The site on this YwqK family antitoxin from a Flavobacteriaceae bacterium posed a problem of mixed chemistry. Its strands and loops set aromatic and aliphatic side chains beside lysine, arginine and glutamate, so a binder had to cover nonpolar surface while accommodating charges of both signs.

Target sequence: MGKKEGDFIGYFSNGDHNFIFQFTDGEYNGTNKIWTKNGILIEESNFKNGYEDGAQKRWYNNGKVKSNYIIKNNRRYGLLGTQNCVNVSKKSGYL

Starting binder, a nanobody (VHH): DVQLVESGGGLVQAGGSLRVSCAASGRTFDTDAMGWFRQAPGKEREFVAAIHLIIEYTYYADSVKGRFTISRDSAKNTVYLQMNSLKPEDTAVYYCAAGDTFLPFREPRPEEYDYWGQGTQVTVSS

Predicted structure:
């Protein structure tokens, strides 16, 4: 039985990285990255044992932030510049 | 702010083929995942197929694998579902859905999709 382990890498036809996904024991574990054909990083997300953990970042093709939040102890934190409240929807991006 | 319009549904005999289409408009740059779900009378909506528009990764429900193919027309913001070897149990309303993203190697959940079309009826007669 082939449980996914280590890096799973996809390439565009020109040999540039399209994506890197990391697994341990069949579950997402580590950092996932996705690039566009033009080499623009559009996703950098972090997982521990199948669940989001740590910084979760996504961008549009033009480099603007699409979403940017942190998962810590199963709680979602945005980057609003203050710590007065946790003010983040699942799909919100902040800078 | 994404609108999805399905087309191509209809009546077809068992063993036949049909292609349904989903045209997306609006702020489509916010959605890197598109897919098809279906709902038969008296049943829960179930996943059929999905495509990740950036990495062109496709995922299929076991019940349709080998018979259905999801594809996209990158120039037209349109996703297709080619359905071959149709069976009466494929009879359902087919819904197009769009969302931010989905994780490859996992079946997407309906909750991962923010935008839904109104559906197109597919009826497979015996």
């Amino acid at each position: 039985m082939g449980k996914k382990e280590g890096d799973f890498i996809g390439y565009f036809s020109n040999g540039d990285h399209n994506f890197i996904f990391q697994f341990t024991d069949g579950e997402y574990n580590g950092t996932n990255k996705i690039w566009t054909k033009n080499g623009i990083l559009i996703e950098e997300s972090n997982f521990k044992n199948g669940y989001e953990d740590g910084a979760q970042k996504r961008w549009y093709n033009n480099g603007k932030v699409k979403s940017n939040y942190i998962i810590k102890n199963n709680r979602r934190y945005g980057l609003l510049g203050t710590q007065n409240c946790v003010n983040v929807s699942k799909k919100s991006g902040y800078l | 702010d994404v609108q999805l319009v399905e087309s191509g549904g209809g009546l077809v005999q068992a063993g036949g083929s049909l292609r349904v289409s989903c045209a997306a408009s609006g702020r489509t740059f916010d959605t890197d995942a598109m897919g098809w779900f279906r709902q038969a009378p008296g049943k829960e909506r179930e996943f059929v197929a999905a495509i990740h528009l950036i990495i062109e990764y496709t995922y299929y429900a076991d019940s349709v694998k080998g018979r259905f193919t999801i594809s996209r027309d990158s120039a037209k913001n349109t996703v297709y579902l080619q359905m071959n070897s149709l069976k009466p149990e494929d009879t359902a309303v087919y819904y197009c859905a769009a969302g931010d993203t989905f994780l490859p190697f996992r079946e997407p959940r309906p909750e991962e999709y923010d935008y839904w079309g109104q559906g197109t009826q597919v009826t497979v007669s015996s």

No experiment underlies what follows, as structures and outcomes alike were computed. Residues are numbered sequentially along each chain, without an antibody numbering scheme, and all edits are to the binder.

G99D, compared with the starting design, was predicted to reduce affinity for the target. G99 in CDR3 had made no lasting contact, whereas the aspartate formed salt bridges with target K90 and K91. Other contacts appeared, including binder L103 against target K91, but binder R106 lost its salt bridge to target E27 and its hydrogen bond to the G50 backbone. The new charge pairs may not have repaid that loss.

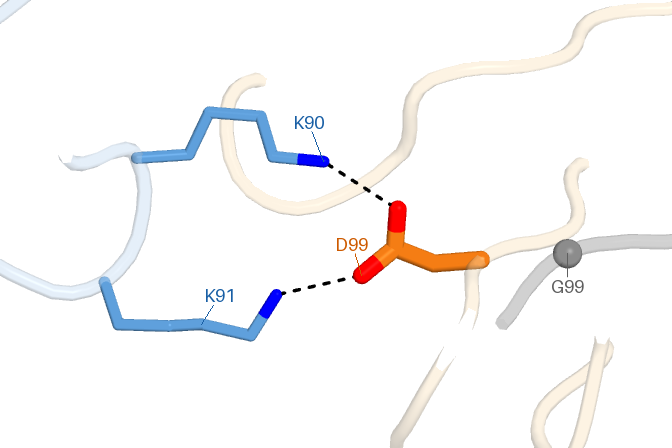
G99D with target K90 and K91; in the close-ups the old side chain is gray, the new one orange and target residues blue. Here and below, any dashes link polar atoms that lie close in one sampled model; the text goes by what most predictions agree on, which may be fewer bonds.

F29W/H52V/T101W left the nanobody a far weaker predicted binder. Originally, F29 in CDR1 had rested on target Y60, H52 in CDR2 had grazed I34, and T101 in CDR3 had lain against R58. The variant could not be placed reliably on the target. Tryptophan's bulk may have crowded the interface, but no single edit could be blamed.

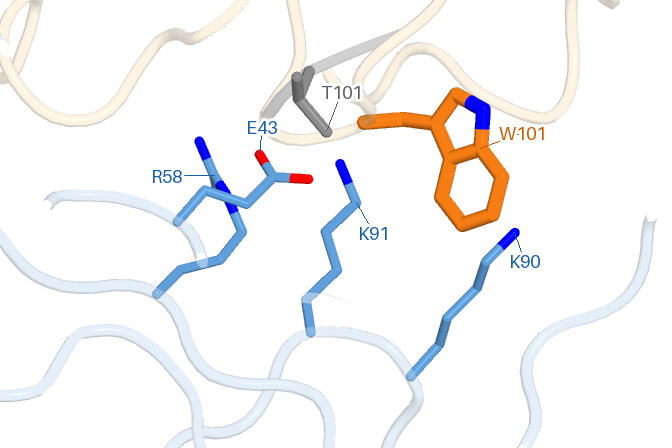
T101W with target E43, R58, K90 and K91, the variant overlaid on the earlier design's pose.

Predicted affinity for the F29D/G99S/R106A variant went down sharply, and its binding mode was uncertain. The edits removed the ring beside target Y60, added a side chain at position 99, and cut away the arginine that had reached target E27 and G50. Alanine could replace neither polar interaction, although its share of the damage was not isolated.

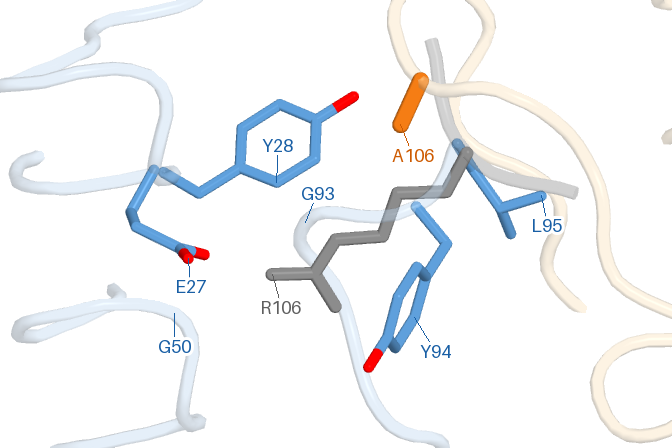
R106A with target E27, Y28, G50 and G93 to L95.

P104I was predicted to bind less tightly than the starting design. This CDR3 proline had sat against target F21 while its backbone hydrogen-bonded to Y28, and no dependable pose emerged with isoleucine. Since both residues are nonpolar, the result suggested that proline's compact ring or its restraint of the loop mattered.

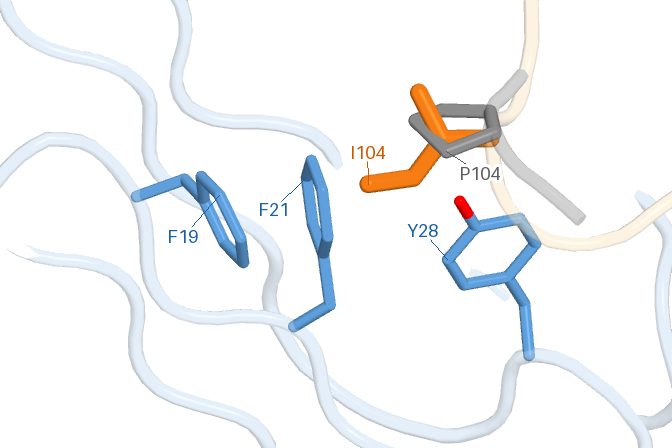
P104I with target F19, F21 and Y28.

I54D/I55K/P104H made the nanobody a much weaker binder in the prediction, with no trustworthy placement. In CDR2, I54 had contacted target I42, and I55 had covered N18, F19 and F21. Charges are costly to bury against such largely nonpolar surface, a plausible cause, though the simultaneous loss of P104 confounded it.

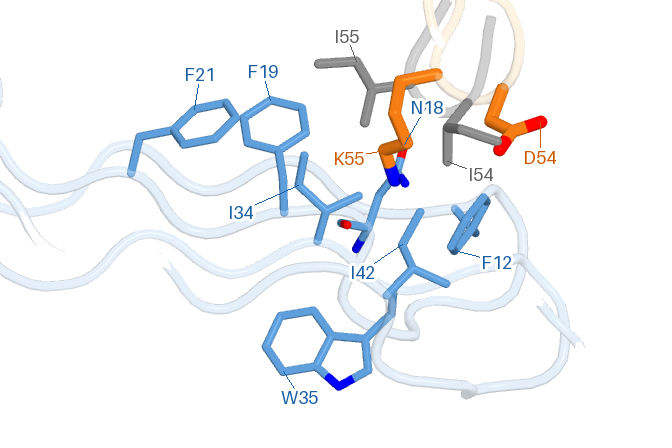
I54D/I55K with target F12, N18, F19, F21, I34, W35 and I42, the variant overlaid on the earlier design's pose.

Predicted affinity for the F29D/T31V/E112K variant went up. D29 stayed against target Y60 and added a backbone hydrogen bond to K66, which V31 only brushed, as the threonine had. In CDR3, E112 had lacked a stable partner, while K112 hydrogen-bonded to the target K91 backbone and lay against L95. Binder D100 lost its salt bridge to K66. The gain could not be assigned to one edit, but F29D, also present in an earlier, much weaker variant, was evidently tolerable here. All three edits were carried forward.

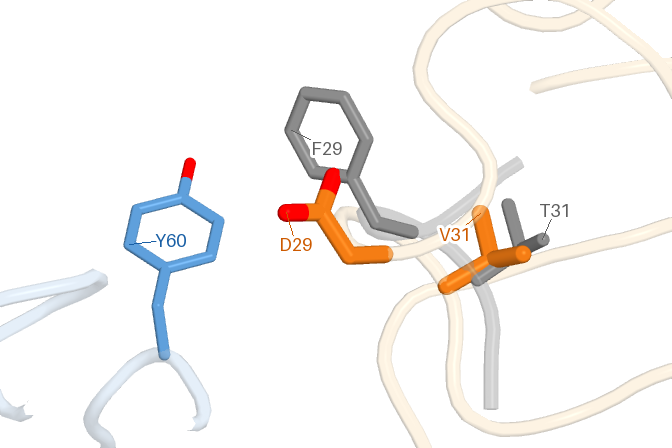
F29D and T31V with target Y60.

D30T/D100S/L103D, compared with the best design so far, was predicted to reduce affinity greatly, and its pose was unresolved. D30 in CDR1 had hydrogen-bonded to target Y60, and the D100 backbone in CDR3 to R58. L103 had nestled among target Y28, F47 and L95. A carboxylate seemed poorly suited to that hydrophobic setting, but the other edits may also have contributed.

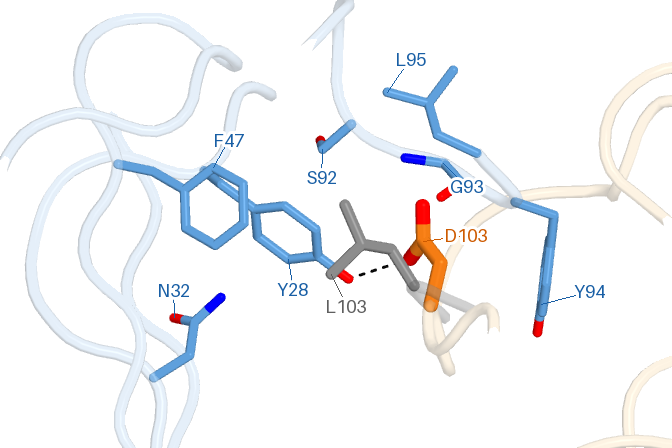
L103D with target Y28, N32, F47 and S92 to L95.

R106N left the nanobody a weaker predicted binder. The arginine had paired with target E27, hydrogen-bonded to the G50 backbone and lain along Y28, G50, Y94 and L95. The shorter, neutral asparagine kept Y28 and hydrogen-bonded to target K4 and the G26 backbone instead. The binder shifted, and its D32 lost the salt bridge to target R58 and approached the like-charged E43. Arginine's reach and charge appeared to help hold the pose.

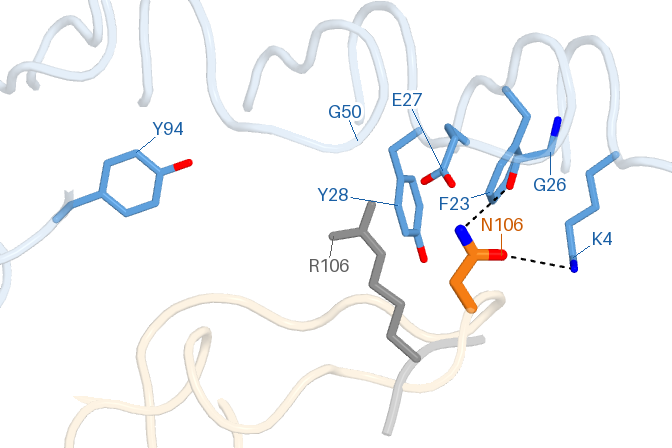
R106N with target K4, F23, G26, E27, Y28, G50 and Y94.

Predicted affinity for the T101H variant went down. Threonine had made only glancing contact with target E43 and R58. Histidine pressed against R58 and L95, and binder D100 gained a salt bridge to target K91. These added contacts did not explain the decline.

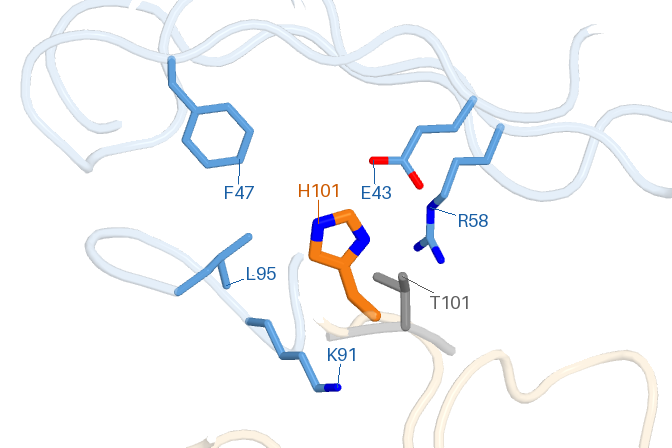
T101H with target E43, F47, R58, K91 and L95.

I55V was predicted to reduce affinity relative to the best design so far. Isoleucine had spanned target N18, F19, F21 and I34, but valine retained only I34. Though just one carbon smaller, it apparently could not reach the aromatic rings.

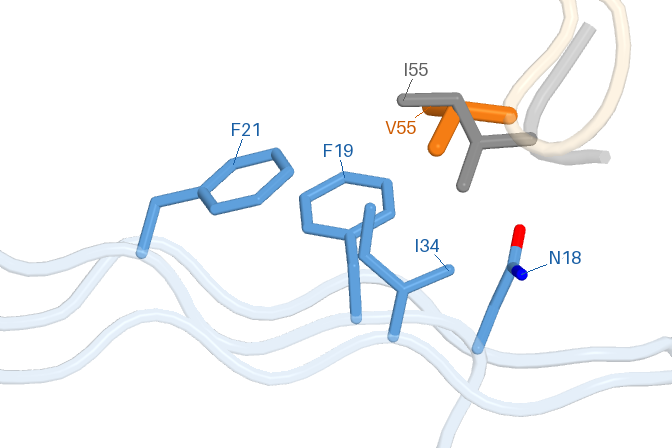
I55V with target N18, F19, F21 and I34.

R106L left the nanobody a far weaker binder by prediction. Leucine kept no persistent contact where arginine had engaged target E27, G50 and the nearby tyrosines, and the pose moved. Together with R106N, this suggested that neither a short polar group nor a hydrophobic one could replace a long chain with a charged, hydrogen-bonding tip.

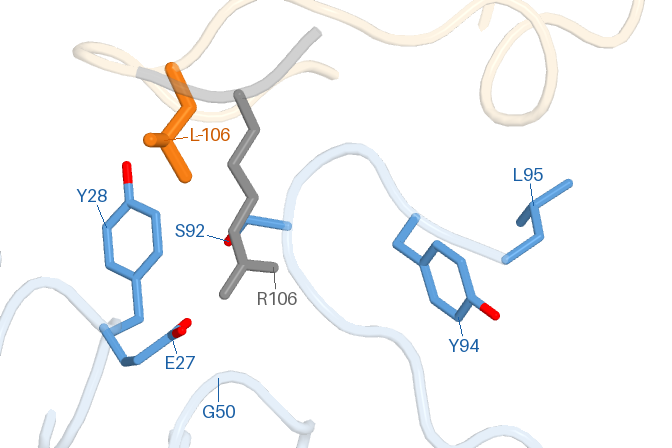
R106L with target E27, Y28, G50, S92, Y94 and L95.

Predicted affinity for the D32F variant went up. This CDR1 aspartate had formed salt bridges with target R58 and K66, whereas phenylalanine settled against I42 and N61 as the binder repositioned. Binder D29 lost its contacts with Y60 and K66. D30 traded its hydrogen bond to Y60 for packing there and a hydrogen bond to the N61 backbone, and H52 closed onto target I34. Burying a ring may have been worth more than salt bridges that competed with water. D32F joined the best design so far.

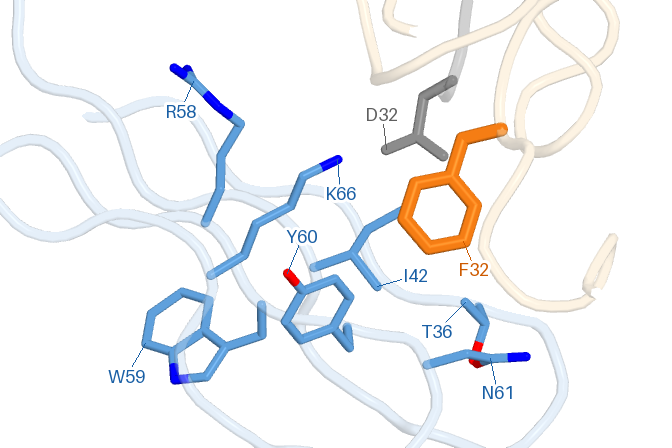
D32F with target T36, I42, R58 to N61 and K66.

R109L, compared with this updated design, was predicted to roughly preserve affinity. R109 in CDR3 had touched target L95 and shared a backbone-to-backbone hydrogen bond with it, while leucine held no regular contact. That interaction at the target chain's end seemed to contribute little. The edit was not kept.

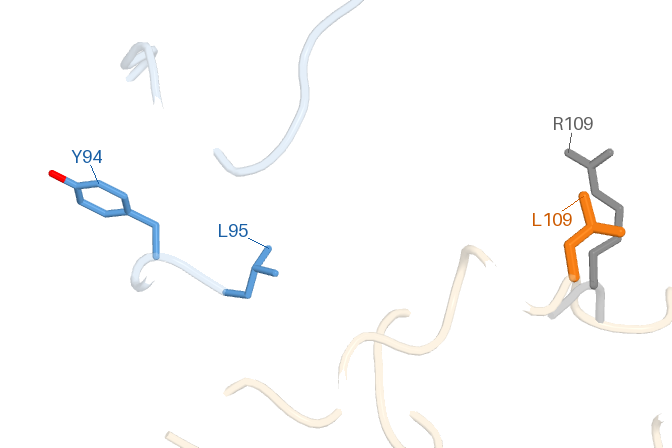
R109L with target Y94 and L95.

T101N left the nanobody an about equally good predicted binder. In the current pose, threonine had contacted target I42 and hydrogen-bonded to E43. Asparagine kept I42 and made a backbone hydrogen bond to R58. Binder D100 gained packing against R58, while binder I54, L103 and D114 lost contact with target I42, N32 and K66, respectively. The exchanges apparently balanced, and T101 stayed.

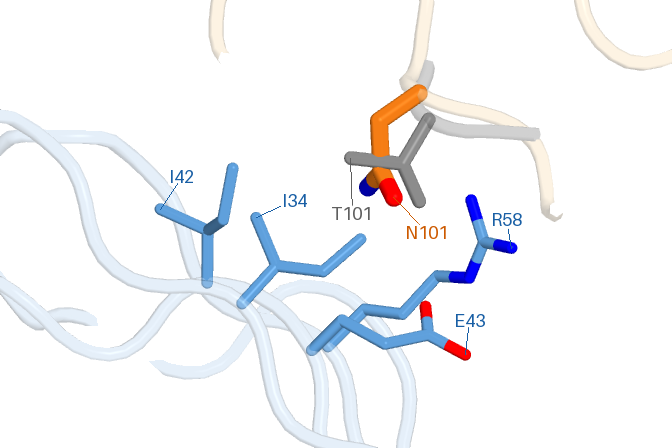
T101N with target I34, I42, E43 and R58.

Predicted affinity for the F32I variant went down. Where the ring had rested on target I42 and N61, isoleucine only skimmed I42 and K66. The pose shifted, and although binder L103 gained target L95, the hydrogen bonds from D30 to target N61 and from I54 to N18 were lost, as was H52's packing on I34. Hydrophobicity alone seemed insufficient here.

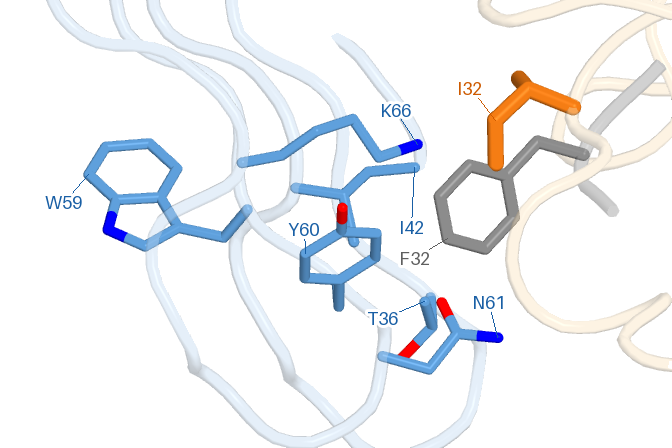
F32I with target T36, I42, W59, Y60, N61 and K66.

F32T, compared with the best design so far, was predicted to reduce affinity severely. Threonine retained only a faint contact with target K66, and the binder again moved, losing the same D30, H52 and I54 interactions. The order of phenylalanine, isoleucine and threonine suggested that a broad nonpolar face supported the surrounding contacts.

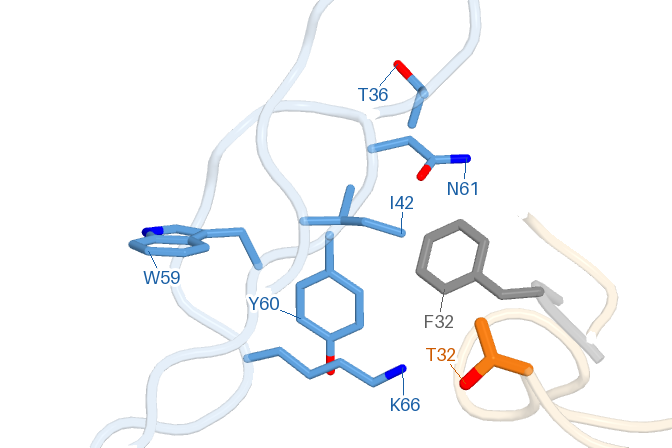
F32T with target T36, I42, W59, Y60, N61 and K66.

The best design overall carried F29D/T31V/D32F/E112K. It had a confidently modelled interface and was predicted to bind far better than the starting nanobody.

Final sequence: DVQLVESGGGLVQAGGSLRVSCAASGRTDDVFAMGWFRQAPGKEREFVAAIHLIIEYTYYADSVKGRFTISRDSAKNTVYLQMNSLKPEDTAVYYCAAGDTFLPFREPRPEKYDYWGQGTQVTVSS

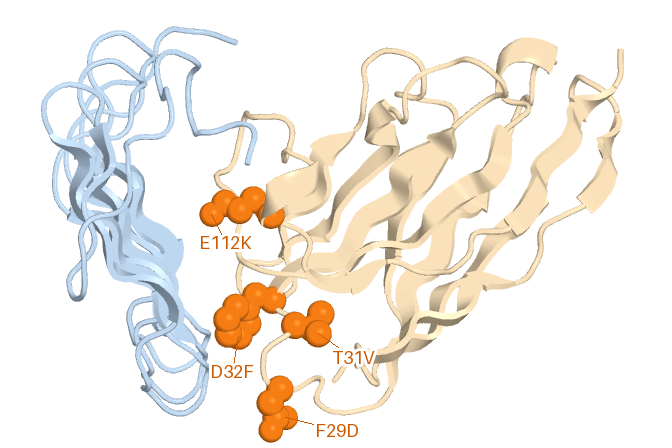
The final complex, with the target pale blue, the binder pale orange and side chains that differ from the start as orange spheres.

Against this target, the predictions favored nonpolar side chains of the proper shape: phenylalanine at binder position 32 against target I42 and N61, isoleucine at 55 reaching F19 and F21, and proline at 104 beside F21 and Y28. Binder I54 and L103 also covered hydrophobic surface, though they were changed only in combination, and F105 lay untested against target K4 and F23.

Among polar residues, the predictions favored arginine at 106, which kept its hydrogen bond to target G50 even though its E27 salt bridge was absent from the final model. Position 101 accepted small polar threonine or asparagine, and 109 tolerated leucine. Binder D100 paired with target R58 and K66, and D114 with K66, while K112 ended near the like-charged R58, leaving its own value uncertain.

The predictions argued against the smaller replacements tried for F32, I55 and R106, against isoleucine at 104 and histidine at 101, and, more tentatively, against charges at 54, 55 and 103. They also disfavored aspartate at 99, whose new salt bridges came at the expense of established contacts.